Interviewer: What surface does this minibinder cover on its target, a bacterial HTH OST-type domain-containing protein?

The target sequence is MSELNNLKLAVLIDADNAQASVCENLLKEIARFGTAHIKRIYGDWTKPNLKSWKEELHKHAIQPVQQFSYTSGKNATDSALIIDAMDLLHQSHLDGFCLISSDSDFTRLATRIRENGLVVYGFGEKKTPNAFIVACDQFIFVENLTPKVEEVTSIIGLEDQKQPKTTKKVELSKDKKLKEALRVAINASSKDSDWAALSGVGGYMIKSDPSFDPRNYGYEKLGALVENLNYLEIDKRKPNDSSHINHIYIRFK

The starting binder is SKREEYRELYRSIMRELLEAQALDLDDIYRMEDLYIELLRARSPERQRELVEEMRRHKREVIRRARQ

Here is the predicted structure of the unmutated complex.
């Protein structure tokens, strides 16, 4: 149990494609996968657009790596990041890398890391080219890590107009791509019955689509997502009498 | 150890390439391919050939950058 979540990770941040405002939530998210033994951010720190990172670097002990940008079109900071990653890959006892960028220039890097048997967790904007997303073991959209602005008005009102639960459930259930992905995952994860453990379904979904994330649909966890789909049955089971936590099983109705 | 010597060679070359301001990602990955092949090579003759190829590739990249 604890061994599966104790990966030794290098966190490499492309400053031009990462917002300082998500830094704390980014590091909290990475902590779900393992321990960040190395945290580096690459950029040209003579540029004013990176000033917002100054406080985060100090607060979180992130090593800034200075690389001057040149007049030609190639991004020297991408090169510096890739060079460091290759050195770390071959010299250190890391289990994986967290690559924070929305740039497809890191597709080959991700592929090379995985070819060497290490894991890659990608973090970037939803606009990230699919080539980089699918080169990662898992890809997390940074939009899921930023505070949501519209909730400020709801906090003030408390009874402010929310979309009715029934309406959201119907709209979500019309997503044909999600439904088909779940059908494949449930069929692959079930054994002697048509019931599949939720954890197995979730694992299959991520293996099939590294960017799969319940938060893309507005739900913090997979359990909450599936409870809002009208085509699934849910069975909550205790693994033993001493357990306070139910295990969730799902199947198609 | 030889592995540490090869790592220092690789790091030295990559630092020079980065400072040369002529970084094509293909050149970086080609150098990394040579380094991986060097780490996997078992014969001293093959290792010497790969070290020479890495140095030759570095010189070529720097020469192109000066053009």
């Amino acid at each position: 149990m604890s061994e599966l979540n104790n990966l030794k990770l290098a966190v490499l941040i492309d400053a031009d494609n990462a917002q300082a405002s998500v830094c704390e939530n980014l590091l909290k998210e990475i902590a779900r996968f393992g321990t960040a033994h190395i945290k580096r951010i690459y950029g040209d720190w003579t540029k004013p657009n990176l000033k917002s990172w100054k406080e985060e670097l100090h607060k979180h002990a992130i090593q800034p790596v200075q690389q001057f940008s040149y007049t030609s079109g190639k991004n020297a900071t991408d090169s510096a990041l890739i060079i460091d990653a290759m050195d770390l890959l071959h010299q250190s006892h890391l289990d994986g890398f967290c690559l924070i960028s929305s740039d497809s220039d890191f597709t080959r890097l991700a592929t090379r890391i995985r070819e060497n048997g290490l894991v890659v967790y990608g973090f970037g904007e939803k606009k990230t080219p699919n080539a980089f997303i699918v080169a990662c073991d898992q890809f997390i959209f940074v939009e899921n890590l930023t505070p949501k602005v519209e909730e400020v008005t709801s906090i003030i009102g408390l009874e402010d107009q929310k979309q009715p639960k029934t309406t959201k459930k119907v709209e979500l259930s019309k997503d044909k791509k999600l439904k088909e992905a779940l059908r494949v995952a449930i069929n692959a994860s079930s054994k002697d019955s048509d019931w599949a453990a939720l954890s197995g379904v979730g694992g299959y979904m991520i293996k099939s689509d590294p960017s799969f994330d319940p938060r893309n649909y507005g739900y913090e966890k997979l359990g909450a997502l599936v409870e809002n789909l009208n085509y699934l049955e849910i069975d909550k089971r205790k693994p033993n009498d001493s357990s306070h936590i139910n295990h969730i099983y799902i199947r198609f109705k | 150890s030889k592995r540490e010597e090869y790592r220092e060679l690789y790091r030295s070359i990559m630092r020079e390439l980065l400072e040369a301001q002529a970084l094509d990602l293909d050149d970086i990955y080609r150098m990394e391919d040579l380094y991986i092949e060097l780490l996997r090579a078992r014969s001293p003759e093959r290792q010497r050939e790969l070290v020479e190829e890495m140095r030759r590739h570095k010189r070529e990249v720097i020469r192109r950058a000066r053009q």

Designer: It covers a mostly helical surface, where the target's hydrophobic Ile82, Ile83 and Met86 lie among Asp87, His90, Arg108 and Arg112. Two binder helices supply most of the contacts. All structures and outcomes here are computed, with none measured in an experiment.

Interviewer: Each step mutates the baseline, meaning the best binder so far. What does arginine 11 to asparagine do?

Designer: The mutant is predicted to bind more weakly. Arg11, in the binder's first helix, rests against the target's Asp87 and forms a salt bridge with it. Short, neutral asparagine only grazes that residue, so the lost charge pairing is the likely cost.

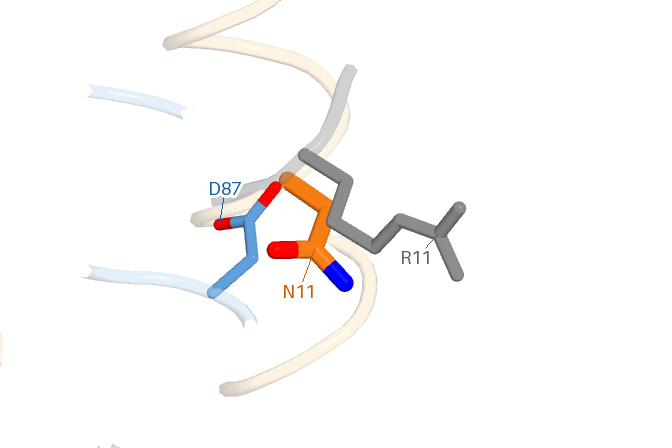
Arginine 11 to asparagine, with the old side chain in gray, the new one in orange and the target's Asp87 in blue. Dashes in these pictures mark polar contacts in a single prediction; the text counts only contacts that most of the models share.

Interviewer: And glutamate 32 to arginine, in the second helix?

Designer: It is predicted to bind far worse. Glu32 touches the target's Met86, hydrogen bonds to its His90 and pairs with its Arg112. With arginine, no reliable bound arrangement emerges, so repulsion from Arg112 is only an inference.

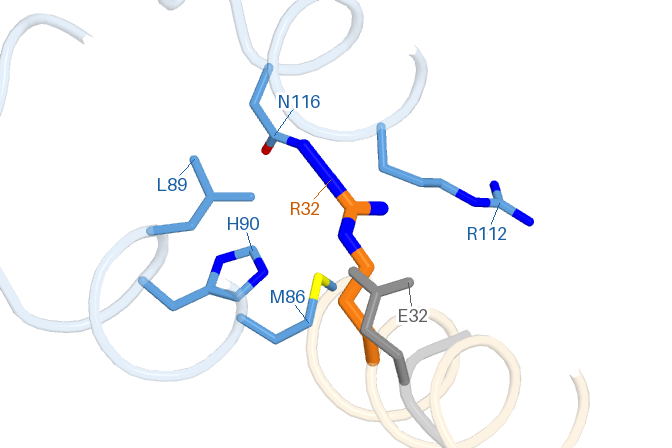
Glutamate 32 to arginine, with target residues including Met86, His90 and Arg112.

Interviewer: What about aspartate 33 to glycine?

Designer: Weaker binding is predicted. Another salt bridge to the target's Arg112 disappears, and the binder's Tyr35 loses contact with the target's His90. Glycine's flexibility may also loosen the helix.

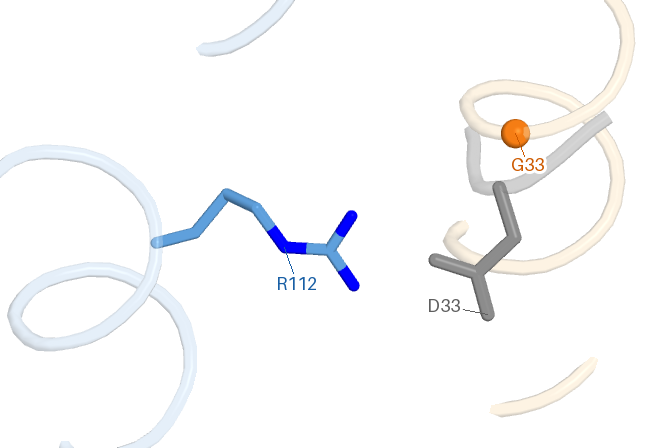
Aspartate 33 to glycine, beside the target's Arg112.

Interviewer: How does tyrosine 35 to serine fare?

Designer: That design is predicted to bind worse. The tyrosine ring, on the second helix, lies against the target's His90, while serine finds no lasting contact, probably for lack of reach. The binder's Arg7 also comes away from the target's Gln91.

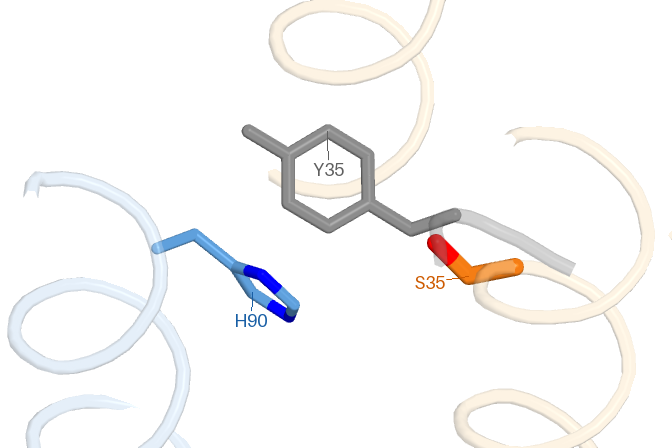
Tyrosine 35 to serine, beside the target's His90.

Interviewer: In the first helix, what comes of arginine 7 to proline?

Designer: The prediction is weaker binding. Proline still touches the target's Gln91 but cannot replace the salt bridge to its Asp87, and it tends to disturb helices. A new contact between binder Leu23 and target Ala76 apparently does not compensate.

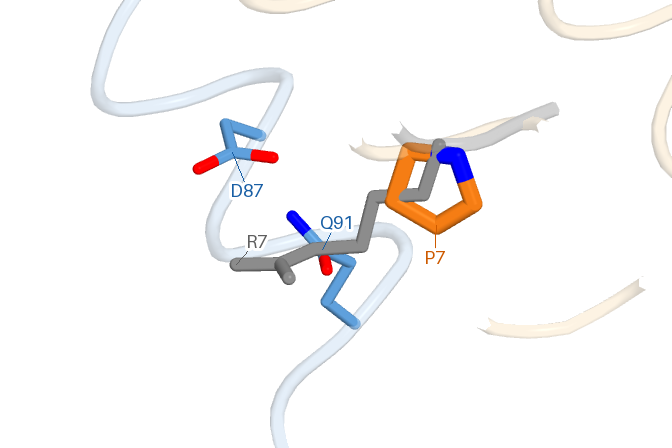
Arginine 7 to proline, with the target's Asp87 and Gln91.

Interviewer: And tyrosine 35 to glutamine?

Designer: It too is predicted to bind worse. Although longer than serine, glutamine also fails to stay on the target's His90, suggesting that the ring matters. Binder Leu23 and Leu25 gain contacts with target Ala76, but binder Arg7 loses its salt bridge, and Leu18 and Ile28 lose some packing.

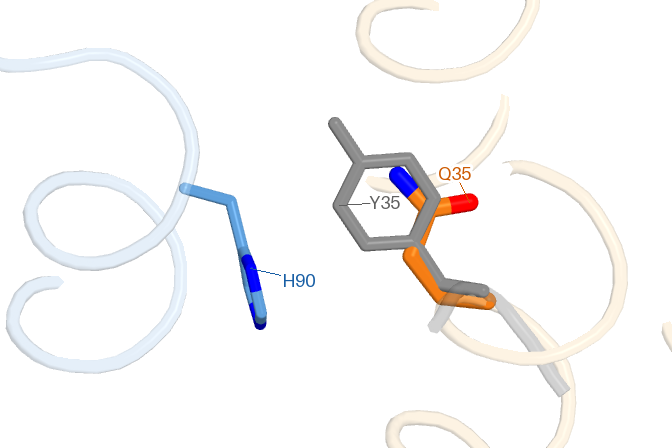
Tyrosine 35 to glutamine, beside the target's His90.

Interviewer: What does leucine 17 to phenylalanine do?

Designer: This design is predicted to bind more tightly and becomes the baseline. Neither side chain at this first-helix position holds a contact with the target. Binder Leu23 gains one with target Ala76, but that also happens with Pro7, so the contacts leave the improvement unexplained.

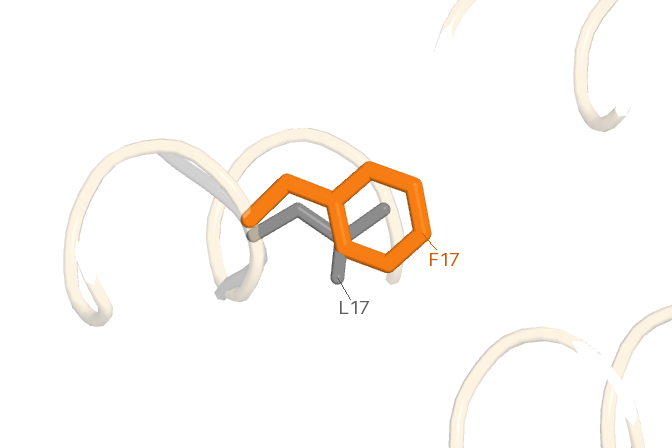
Leucine 17 to phenylalanine, with no target residue near enough to draw.

Interviewer: With Phe17 carried forward, what about aspartate 26 to tyrosine?

Designer: Predicted binding is weaker. Asp26, early in the second helix, forms a salt bridge with the target's Arg108. Tyrosine removes the charge, and its ring finds no consistent partner in exchange.

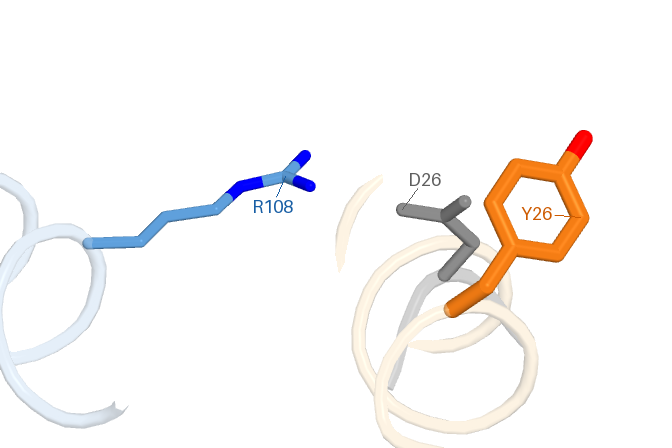
Aspartate 26 to tyrosine, beside the target's Arg108.

Interviewer: And glutamate 32 to methionine?

Designer: The mutant is predicted to bind far more weakly. Methionine lies against the target's Met86 and Arg112, but the hydrogen bond to His90 and the salt bridge to Arg112 are gone. The binder's Tyr29 and Ile36 also shift their contacts. Hydrophobic packing alone seems insufficient here.

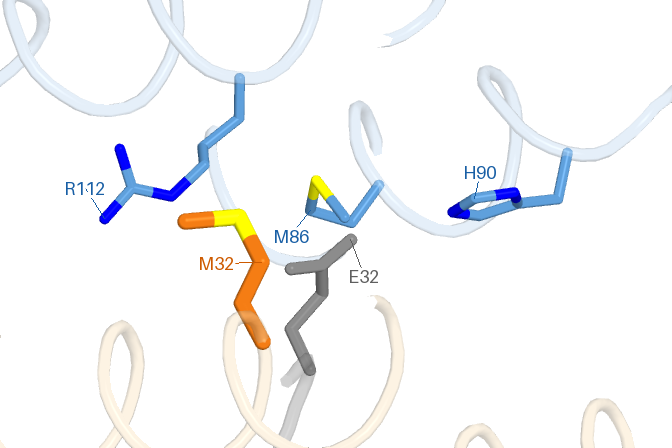
Glutamate 32 to methionine, with the target's Met86, His90 and Arg112.

Interviewer: How does the step from tyrosine 35 to valine go?

Designer: Much weaker binding is predicted. In this baseline, Tyr35 both meets the target's His90 and hydrogen bonds to its Gln91. Valine only brushes His90, and binder Tyr29 loses contact with target Arg112. Valine's branching near the backbone suits helices poorly, which may add to the cost.

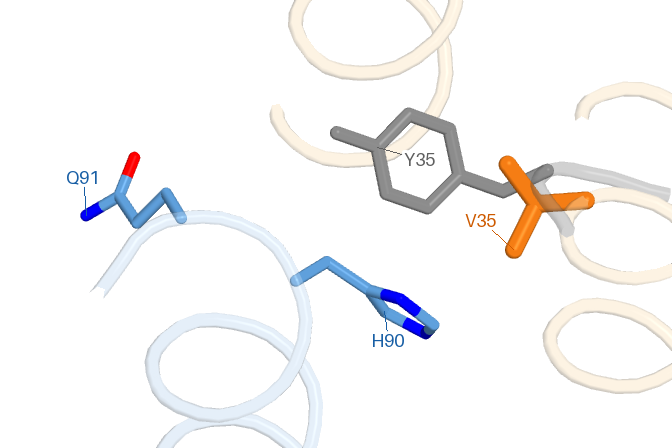
Tyrosine 35 to valine, with the target's His90 and Gln91.

Interviewer: What about arginine 7 to leucine?

Designer: It is predicted to bind worse. Leucine settles against the target's His90, giving up Asp87 and Gln91, and several second-helix contacts rearrange. Since leucine suits helices, the lost salt bridge is a plausible cause shared with proline.

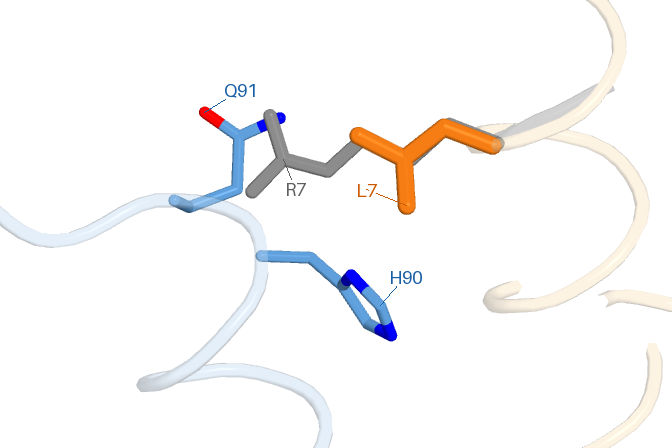
Arginine 7 to leucine, with the old binder overlaid on the new pose beside the target's His90 and Gln91.

Interviewer: And glutamate 32 to glutamine?

Designer: Binding is predicted to weaken. Glutamine keeps the contact with the target's Met86 and hydrogen bonds to its Arg112 and Ile82 backbone, but loses the salt bridge and the His90 bond. Those substitute hydrogen bonds may explain why it costs less than methionine.

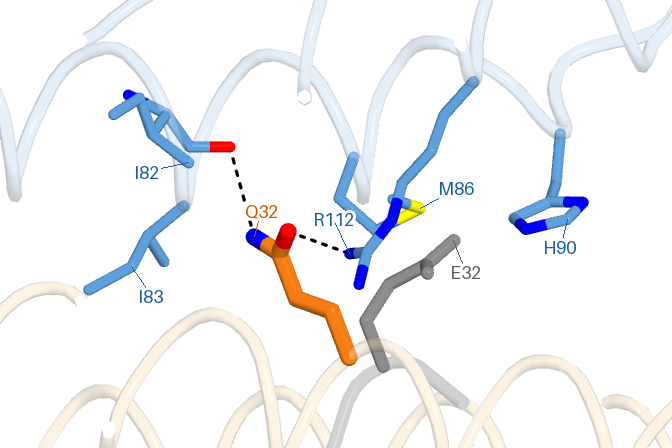
Glutamate 32 to glutamine, with target residues including Ile82, Met86, His90 and Arg112.

Interviewer: What comes of glutamate 32 to aspartate?

Designer: It is predicted to bind better, so Asp32 joins Phe17 in the baseline. Aspartate preserves the interactions with the target's Met86, His90 and Arg112, and now also nestles against that arginine. Binder Tyr10 gains a contact with target His90. The same charge on a shorter side chain may allow a closer fit.

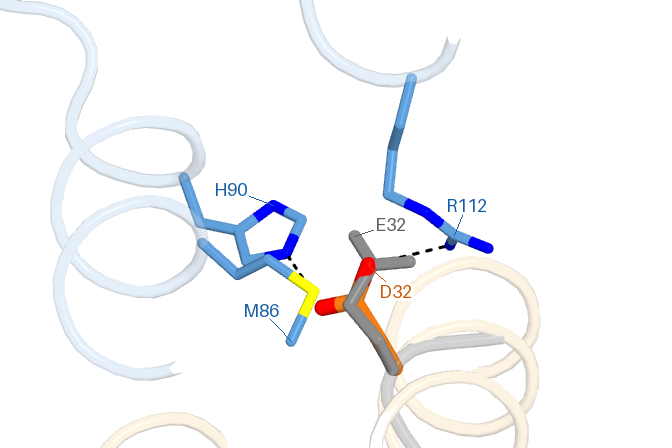
Glutamate 32 to aspartate, with the target's Met86, His90 and Arg112.

Interviewer: In the loop between the helices, what does leucine 23 to isoleucine do?

Designer: It is predicted to bind about as well, so the baseline keeps leucine. Leucine skims the target's Asn75, Ala76 and Ser79. Isoleucine makes fuller contact with the first two, without evident benefit.

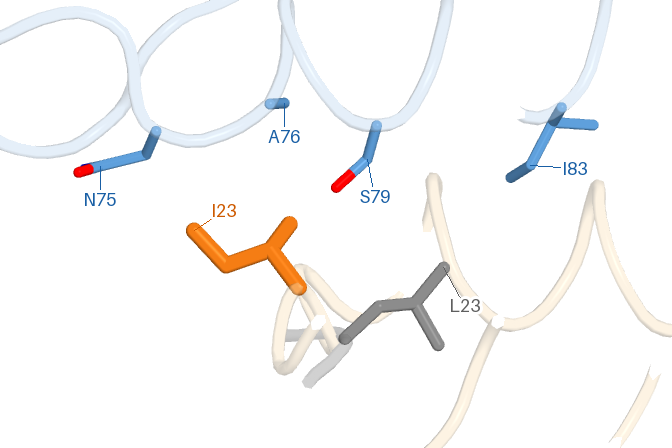
Leucine 23 to isoleucine, with the target's Asn75, Ala76, Ser79 and Ile83.

Interviewer: And leucine 18 to histidine?

Designer: That mutant is predicted to bind far worse. Leu18, on the first helix, fits against the target's Ser79, Ala80 and Ile83, whereas histidine retains only Ala80. Binder Arg7 also loses its salt bridge, and Tyr29 and Asp32 lose packing against target Arg112. A polar ring probably fits this largely nonpolar patch badly enough to shift the binder.

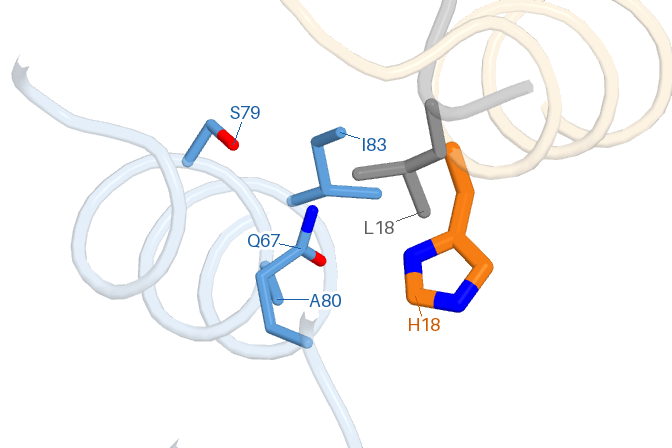
Leucine 18 to histidine, with the target's Gln67, Ser79, Ala80 and Ile83.

Interviewer: What about alanine 22 to histidine?

Designer: Predicted binding is essentially unchanged, and alanine stays. Neither residue at this loop position engages the target consistently, which may be why the mutation is tolerated.

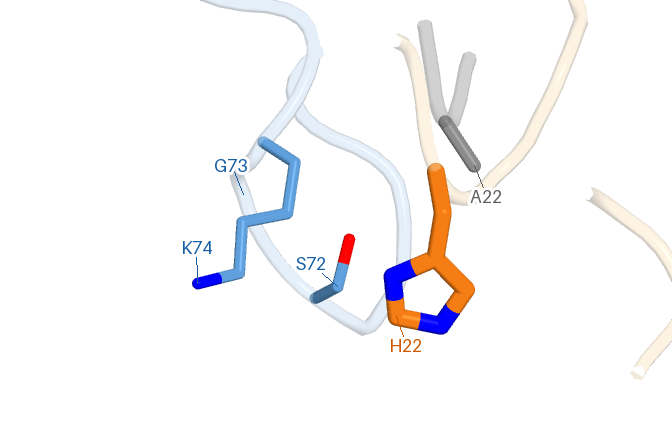
Alanine 22 to histidine, with the target's Ser72, Gly73 and Lys74.

Interviewer: Which design comes out best overall?

Designer: The one combining leucine 17 to phenylalanine with glutamate 32 to aspartate. It is predicted to bind far more tightly than the starting binder, and its interface is modelled with confidence.

Its sequence is SKREEYRELYRSIMREFLEAQALDLDDIYRMDDLYIELLRARSPERQRELVEEMRRHKREVIRRARQ

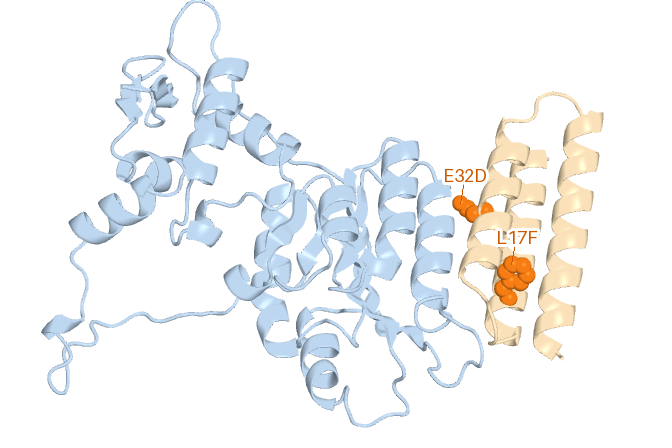
The final complex, with the target in pale blue, the binder in pale orange and the binder's Phe17 and Asp32 side chains as orange spheres.

Interviewer: So what does this target want from a binder?

Designer: The predictions favor hydrophobic packing bordered by matched charges. The binder's Leu18 covers the patch around the target's Ile83, alongside binder Met14 and Ile28, while binder Tyr29 spans the target's Ile82, Met86, Arg108 and Arg112. Of these binder residues only Leu18 is mutated, so the case for the others rests on contacts alone.

Acidic side chains are favored at binder positions 26, 32 and 33, facing the target's Arg108 and Arg112, with aspartate the best of those tried at 32. Arginines at binder positions 7 and 11 suit the target's Asp87, and tyrosine at 35 suits its His90. Phenylalanine is favored at 17 for reasons that remain unclear.

The predictions argue against removing those charges, especially by placing arginine or methionine at 32, against trading the ring at 35 for a smaller side chain, and against histidine at 18. Binder loop positions 22 and 23 tolerate the mutations tried but gain nothing from them.